Engineer: The target is the chemotaxis protein CheX from a Planctomycetales bacterium: MPQSAIDQPTVDSAATPRIAVEHVTQMAGDLFTAMLRMPFQPEPRVGECLDCPDIQATVRVTGQWNAEIHVIASNELARRIGYAMFGTEPEDLSDEEICDAMGEVANVIGGNAKGVVDSDSNLSLPEVGEPNLHWPEHALVATYLCDDCPLTVVTIES

The starting design is a 73-residue minibinder: GIVLFRRRFLRQGSKETIEEIIRYLRRDKGYEVDYELDDYFLDVEAYVPEEEIDDFLQFFYDGGSVSRALRRR

Folding the sequences together gives this model.
């Protein structure tokens, strides 16, 4: 990836993306293995979303760098993340706990992405809800296996 | 009204940075805030006016950017 004197992405596109798949792999891998202590396979499927998405958490970065980051999982994975965070058995997690867990994952990844870009930007509160699988062609889509469940991370720079 | 805010966050940042956020919230914003911190999690408990909850959350969600904002003001 070229390094220019100007550290801001262009509005019209990923001519020079700031986030590569290797960054996403490192950020997600560190989160799942070091913080959540869950198994994480670092080899992504690029360009493909998981087959049966149930929940999506989104954070938006605005400022000198503008991006959207979506974290998409099945209910099964979301419940395992909730268990790792709260200690509540997967079958006993409330909808609020599940949403909070997914929101935390999105927030950590978004904050780390800001760090990689090293820009003066603001990160939104996470929004958690139904999957919305519509992205521009330049979106970086990476799917990993986390504790044998698929996780998709979508990074859209604007 | 004032509600009891209680939330677990994934730990982001050094112990020093997190404690600085808590000191700012106590000293400069006047919140009654308690916390517990370990290697993985930050647990926060505070009495917060309902209308201020989103602003209060932002101090903990911005992945270190809160620390930069606090130092610059």
């Amino acid at each position: 990836m070229p390094q220019s004197a100007i550290d801001q992405p262009t509005v019209d596109s990923a001519a020079t993306p700031r986030i590569a798949v290797e960054h996403v792999t490192q950020m997600a891998g560190d989160l799942f293995t070091a913080m959540l202590r869950m198994p994480f396979q670092p080899e992504p499927r690029v360009g493909e979303c998981l087959d049966c998405p149930d929940i999506q958490a989104t954070v938006r970065v605005t400022g000198q760098w503008n991006a959207e980051i979506h974290v998409i999982a099945s209910n099964e994975l979301a419940r395992r993340i909730g268990y790792a965070m709260f200690g509540t058995e997967p079958e006993d997690l409330s909808d609020e706990e599940i949403c909070d867990a997914m929101g935390e994952v999105a927030n950590v990844i978004g904050g780390n992405a800001k760090g990689v870009v090293d820009s003066d930007s603001n990160l939104s509160l996470p929004e958690v809800g139904e999957p919305n699988l519509h992205w521009p062609e330049h979106a970086l889509v990476a799917t990993y296996l986390c504790d044998d469940c698929p996780l998709t991370v979508v990074t859209i720079e604007s | 009204g004032i509600v009891l805010f209680r939330r677990r966050f994934l730990r982001q940042g050094s112990k020093e940075t997190i404690e600085e956020i808590i000191r700012y919230l106590r000293r400069d914003k006047g919140y009654e805030v308690d916390y517990e911190l370990d290697d993985y999690f930050l647990d926060v408990e505070a009495y917060v006016p309902e209308e201020e909850i989103d602003d209060f959350l932002q101090f903990f969600y911005d992945g270190g950017s809160v620390s930069r904002a606090l130092r610059r003001r």

How does it sit?

Analyst: All structures and outcomes here are computed rather than measured, reflecting how a structure prediction model rates each variant's interface. The binder's first strand lies against the target's helices, with Leu10 among target Met35, Leu36, Met85, Glu104 and Val108, and Arg7 pairing with target Asp100 and Glu104. Binder Phe41 rests on target Met85. On the other side, binder Asp54, Gln58, Tyr61 and Asp62 line the target's stretch from Leu123 to Pro126.

Engineer: What does p.Asp54Tyr + p.Leu57Val + p.Arg72Ser do?

Analyst: It ranks far worse. In the start, Asp54 lies against target Leu125, Leu57 grazes it, and Arg72 forms a salt bridge with target Asp120. The variant has no reliable placement, so blame cannot be divided among the swaps.

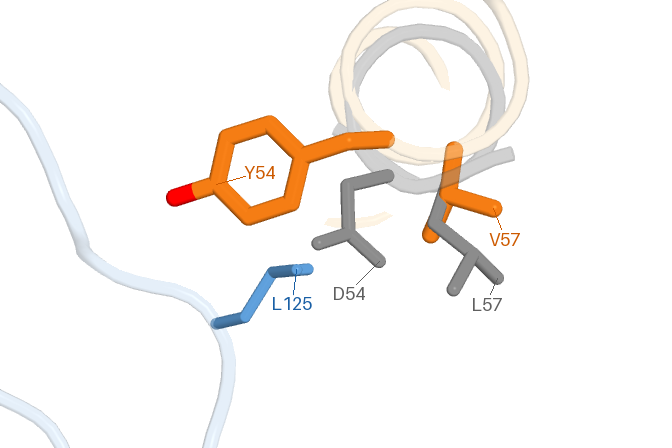
The p.Asp54Tyr and p.Leu57Val swaps near target Leu125, with old side chains gray, new ones orange and target residues blue. Each close-up shows one of several predicted models, with close polar atoms joined by dashes; a bond that most other predictions lack is treated as absent in the text.

Engineer: And p.Phe41Ala, on the third strand?

Analyst: It is predicted to be severely damaging. The ring covers target Met85, a favorable pairing of aromatic and sulfur-containing side chains. Alanine leaves only a methyl group, and the pose becomes uncertain.

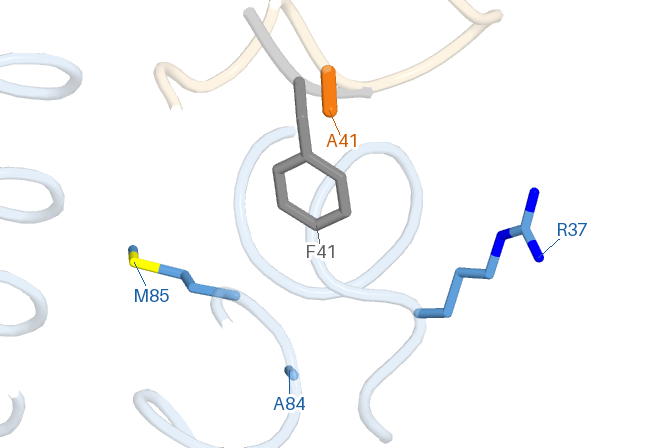
The p.Phe41Ala swap with target Arg37, Ala84 and Met85.

Engineer: How about p.Arg72Tyr?

Analyst: It is predicted to be tolerated, ranking about the same. A hydrogen bond to target Asp120 replaces the salt bridge, suggesting that this charge pair is dispensable. The start remains the parent sequence.

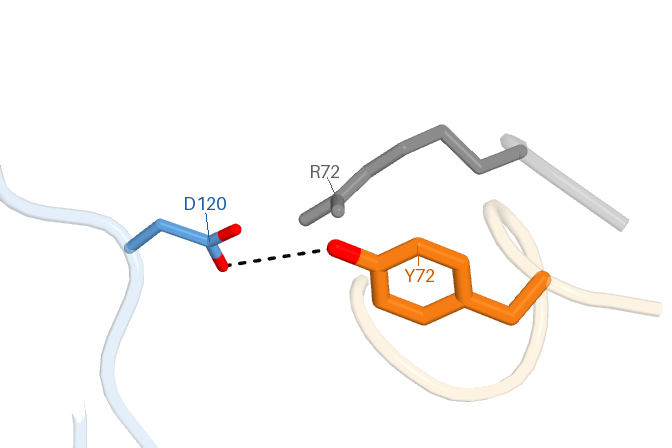
The p.Arg72Tyr swap beside target Asp120.

Engineer: What comes of p.Phe41Val + p.Asp62Leu?

Analyst: The pair underperforms badly in silico and finds no dependable pose. Besides removing the ring from target Met85, it replaces Asp62, which pairs with target Lys114 and hydrogen-bonds to the backbone of Leu123. Leucine cannot form that salt bridge, though either swap could be responsible.

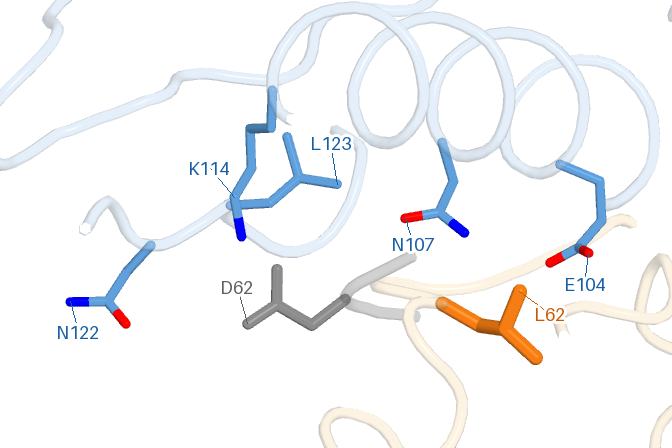
The p.Asp62Leu swap laid onto the earlier design's pose, near target Lys114, Asn122 and Leu123.

Engineer: What about p.Arg7Lys?

Analyst: It ranks far better and becomes the parent sequence. Lysine keeps the salt bridges to target Asp100 and Glu104, without arginine's packing against Asp100. Its compact charged tip may suit this acidic pair, but the contacts do not explain so large a gain.

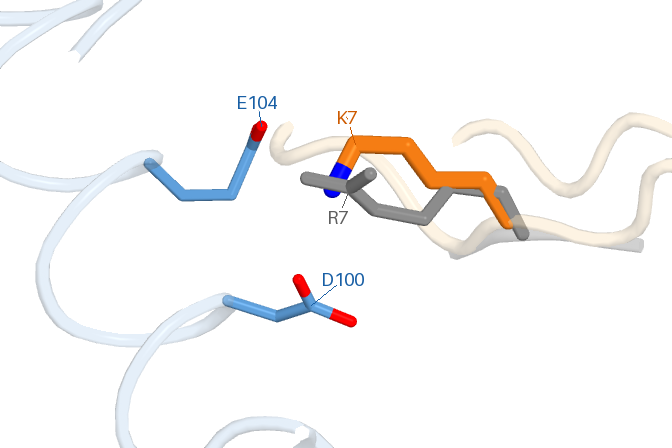
The p.Arg7Lys swap with target Asp100 and Glu104.

Engineer: How does p.Leu10Arg + p.Tyr61His fare?

Analyst: It is expected to reduce affinity sharply, and its placement is unreliable. Arginine would bring charge into Leu10's largely hydrophobic pocket. Histidine is shorter than Tyr61, which hydrogen-bonds to target Glu104 and lies against Asn107, Leu125 and Pro126. Both are plausible causes.

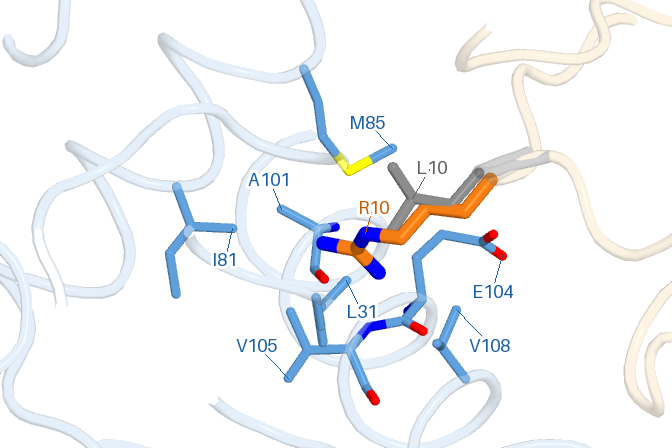
The p.Leu10Arg swap laid onto the earlier design's pose, among target Leu31, Met85, Glu104 and Val108.

Engineer: And p.Phe41Val alone?

Analyst: It ranks far below the parent sequence, with no trustworthy pose. Valine is hydrophobic and suits strands, so those properties seem insufficient. Like alanine, it probably lacks the reach and broad face to cover target Met85.

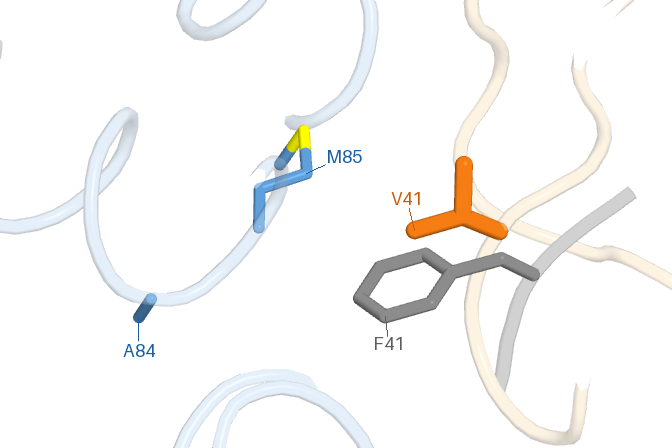
The p.Phe41Val swap beside target Ala84 and Met85.

Engineer: What happens with p.Tyr40Arg + p.Val66Leu + p.Arg72Glu?

Analyst: This variant outperforms the parent sequence in silico and replaces it. Arg40 keeps tyrosine's packing on target Met35 and Arg37 and adds a hydrogen bond to the Met35 backbone, despite nearing Arg37's positive charge. Positions 66 and 72 have no persistent target contact just before or after the swaps, while binder Arg68 loses its proximity to the like-charged target Lys114. The new bond may help, but no swap is isolated.

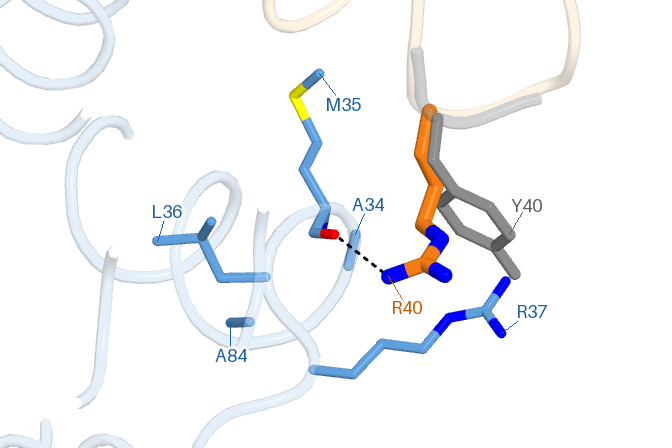
The p.Tyr40Arg swap with target Met35, Leu36 and Arg37.

Engineer: What does p.Phe41His + p.Gln58Glu give?

Analyst: A far worse rank and an uncertain pose. Histidine offers target Met85 a smaller, more polar ring. Gln58 hydrogen-bonds to the backbone of target Leu123 and touches Leu125, and glutamate lacks its amide donor. Either change could matter.

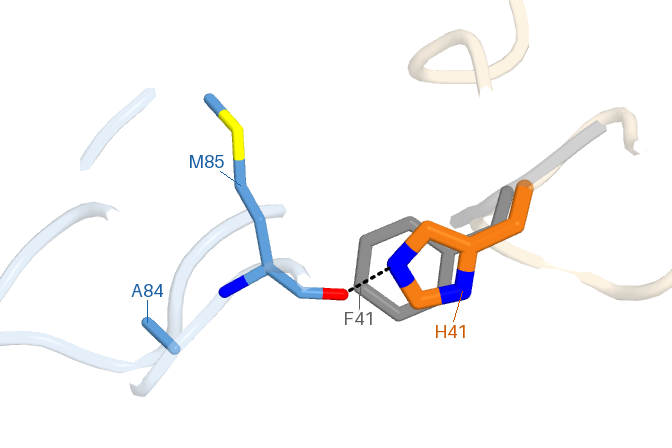
The p.Phe41His swap near target Ala84 and Met85.

Engineer: And p.Gln12Phe + p.Gly63Leu?

Analyst: Together they are expected to enhance affinity, and both are carried forward. In the parent sequence, Gln12 hydrogen-bonds to target Asn107 and touches Val108. Phe12 instead lies over target Gly111 and Asn112, where glycine's missing side chain plausibly leaves room for a ring. Binder Leu10 also gains target Val105. Position 63 makes no lasting contact either way, but leucine could stabilize its helix, so the credit stays with the pair.

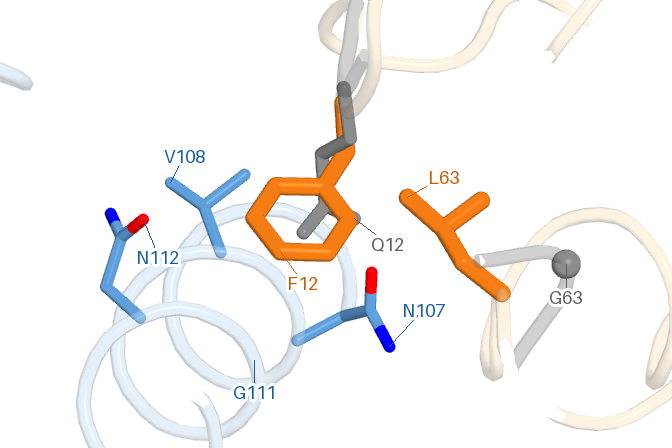
The p.Gln12Phe and p.Gly63Leu swaps with target Asn107, Val108, Gly111 and Asn112.

Engineer: How does p.Leu10Phe compare?

Analyst: It ranks far worse. The ring reaches target Leu31 but loses Val105 and the backbone hydrogen bond to Glu104. Binder Phe9 and Phe12 lose their packing too, although Leu57 gains target Leu125. The bulkier side chain seems to push the strand out of position.

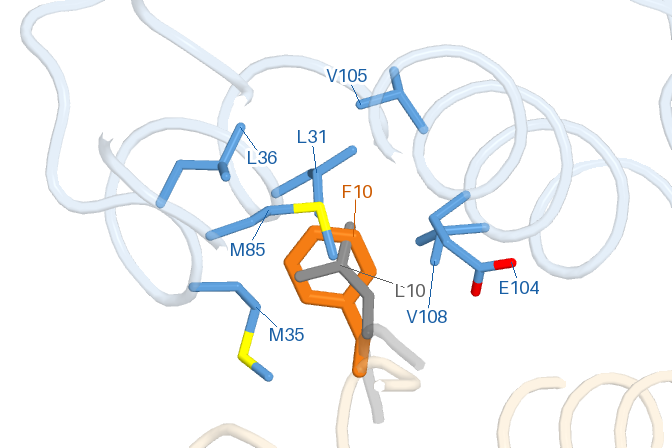
The p.Leu10Phe swap among target Leu31, Met35, Met85, Glu104 and Val105.

Engineer: What about p.Arg40Tyr + p.Glu72Arg, restoring the starting residues?

Analyst: The reversion is predicted to be very damaging. Tyr40 still packs on target Met35 and Arg37 but lacks the backbone hydrogen bond. Binder Leu10 loses target Val105 and binder Arg68 loses its bond to Asn122, while binder Ser65 gains bonds to Lys114 and Ser121. At least one of Arg40 and Glu72 evidently matters, and only Arg40 steadily touches the target.

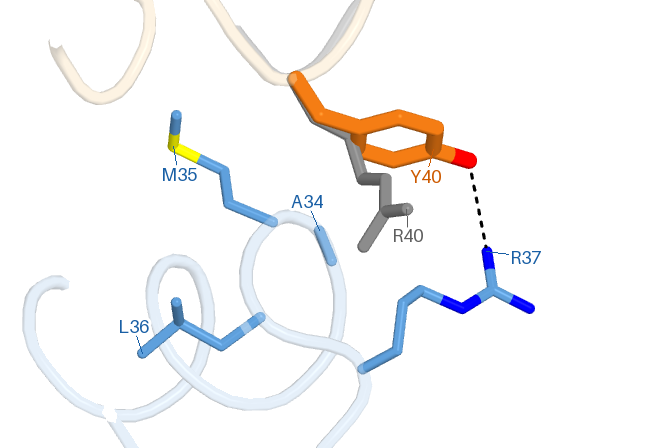
The p.Arg40Tyr swap beside target Met35 and Arg37.

Engineer: And p.Arg8Lys + p.Arg40Glu?

Analyst: It falls far behind in silico, with no reliable placement. Arg8 packs on target Met85 and Phe86 and hydrogen-bonds to the Met85 backbone, which lysine may not reproduce. Glutamate might look attractive beside target Arg37, but its side chain cannot donate a bond to the Met35 backbone. The two effects cannot be separated.

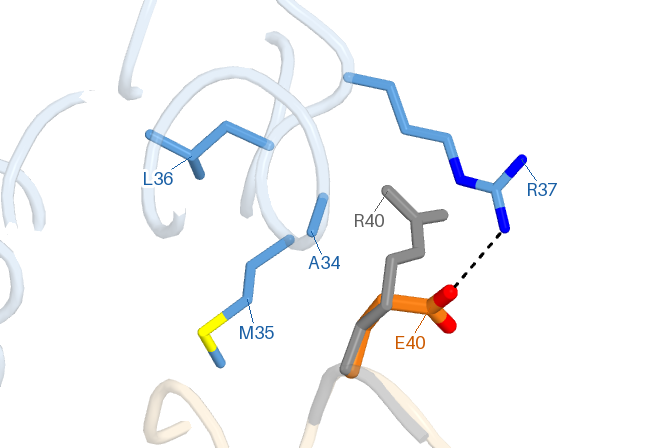
The p.Arg40Glu swap with target Met35 and Arg37.

Engineer: What is the result of p.Leu10Ile + p.Tyr61Val + p.Asp62Glu?

Analyst: Predicted affinity drops steeply. Ile10 keeps the backbone bond to target Glu104 but trades Leu36 and Val105 for Leu31. Val61 loses tyrosine's hydrogen bonds and its packing on target Glu104 and Pro126. Glu62 only brushes target Asn122, giving up the Lys114 salt bridge and the Leu123 backbone bond. Binder Lys7 also loses Glu104. With all three sites disturbed, none can be singled out.

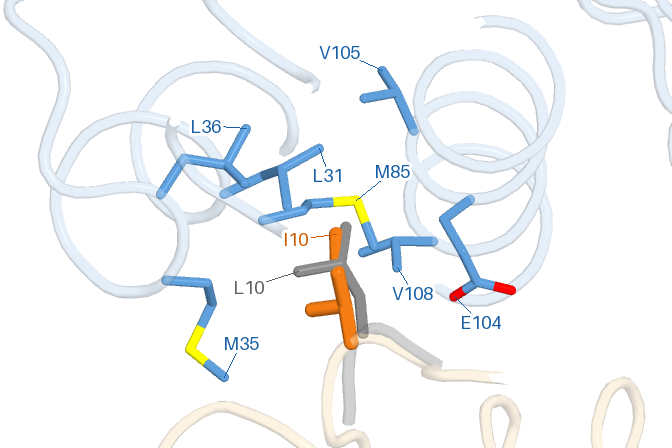
The p.Leu10Ile swap among target Leu31, Leu36, Met85 and Val105.

Engineer: How about p.Leu10Trp + p.Phe12Trp + p.Asp54Glu?

Analyst: It underperforms heavily in silico, and no convincing pose emerges. Tryptophan probably overfills a pocket where phenylalanine already ranks poorly. The larger ring at position 12, near target Gly111 and Asn112, or the longer acid near target Leu125 could also contribute.

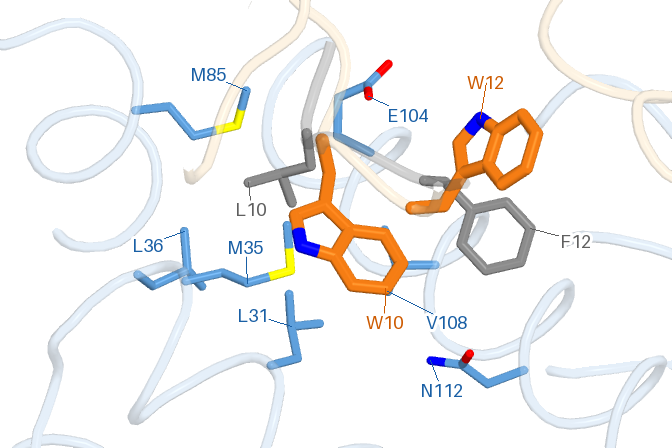
The p.Leu10Trp and p.Phe12Trp swaps laid onto the earlier design's pose, near target Met35, Met85, Val108 and Asn112.

Engineer: And p.Phe9Trp + p.Asp54Val?

Analyst: It ranks worse. Trp9 still lies against target Glu104, but Val54 hardly reaches Leu125. Binder Lys7 and Tyr61 lose their polar links to Glu104, and Leu10 loses Val105. The bigger ring may disturb that cluster, though the valine's role is unresolved.

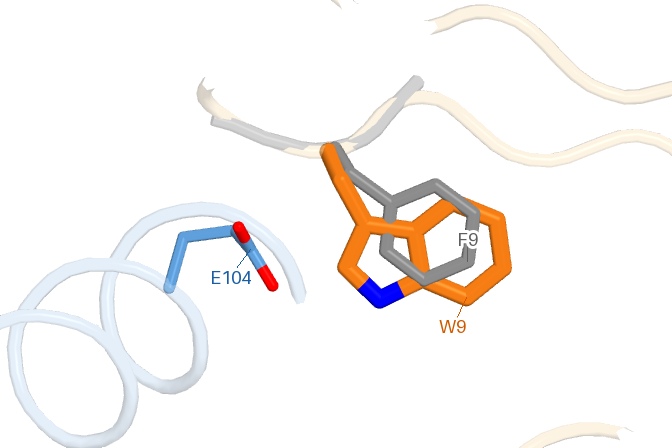
The p.Phe9Trp swap beside target Glu104.

Engineer: Which design is best overall?

Analyst: The one carrying p.Arg7Lys + p.Gln12Phe + p.Tyr40Arg + p.Gly63Leu + p.Val66Leu + p.Arg72Glu. It ranks far better than the start, and its interface is predicted with confidence. Its sequence is: GIVLFRKRFLRFGSKETIEEIIRYLRRDKGYEVDYELDDRFLDVEAYVPEEEIDDFLQFFYDLGSLSRALRER

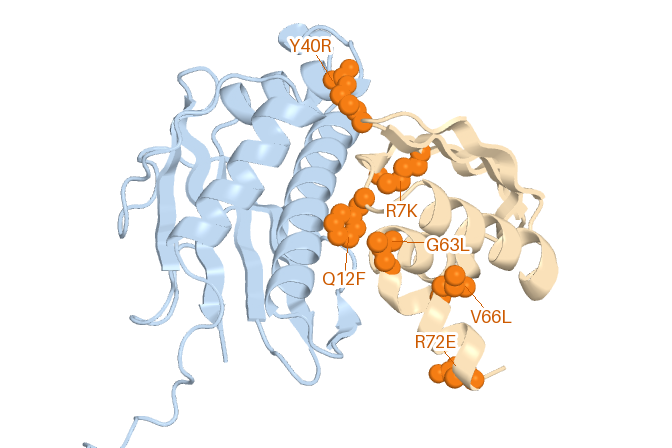
The whole final complex, with the target pale blue, the binder pale orange and side chains that differ from the start as orange spheres.

Engineer: What does this target want from a binder?

Analyst: The predictions favor a closely fitted first strand: lysine at binder position 7 for target Asp100 and Glu104, and leucine at 10 for the pocket around Met35, Met85 and Val108. They also favor phenylalanine at 41 over target Met85. Single swaps support these three choices.

Evidence for the rest comes from combined swaps. The favored design has arginines at 8 and 40 bonding to the target backbone at Met85 and Met35, and phenylalanine at 12 over Gly111 and Asn112. Its Tyr61 links target Glu104 to the Leu125 loop, while Gln58 and Asp62 bond to the Leu123 backbone and Asp62 pairs with Lys114.

The predictions discourage shrinking position 41, adding bulk at 10 and disturbing the bonds around target Glu104. Even similar side chains need to be judged by whether they keep the backbone hydrogen bonds and their neighbors' packing.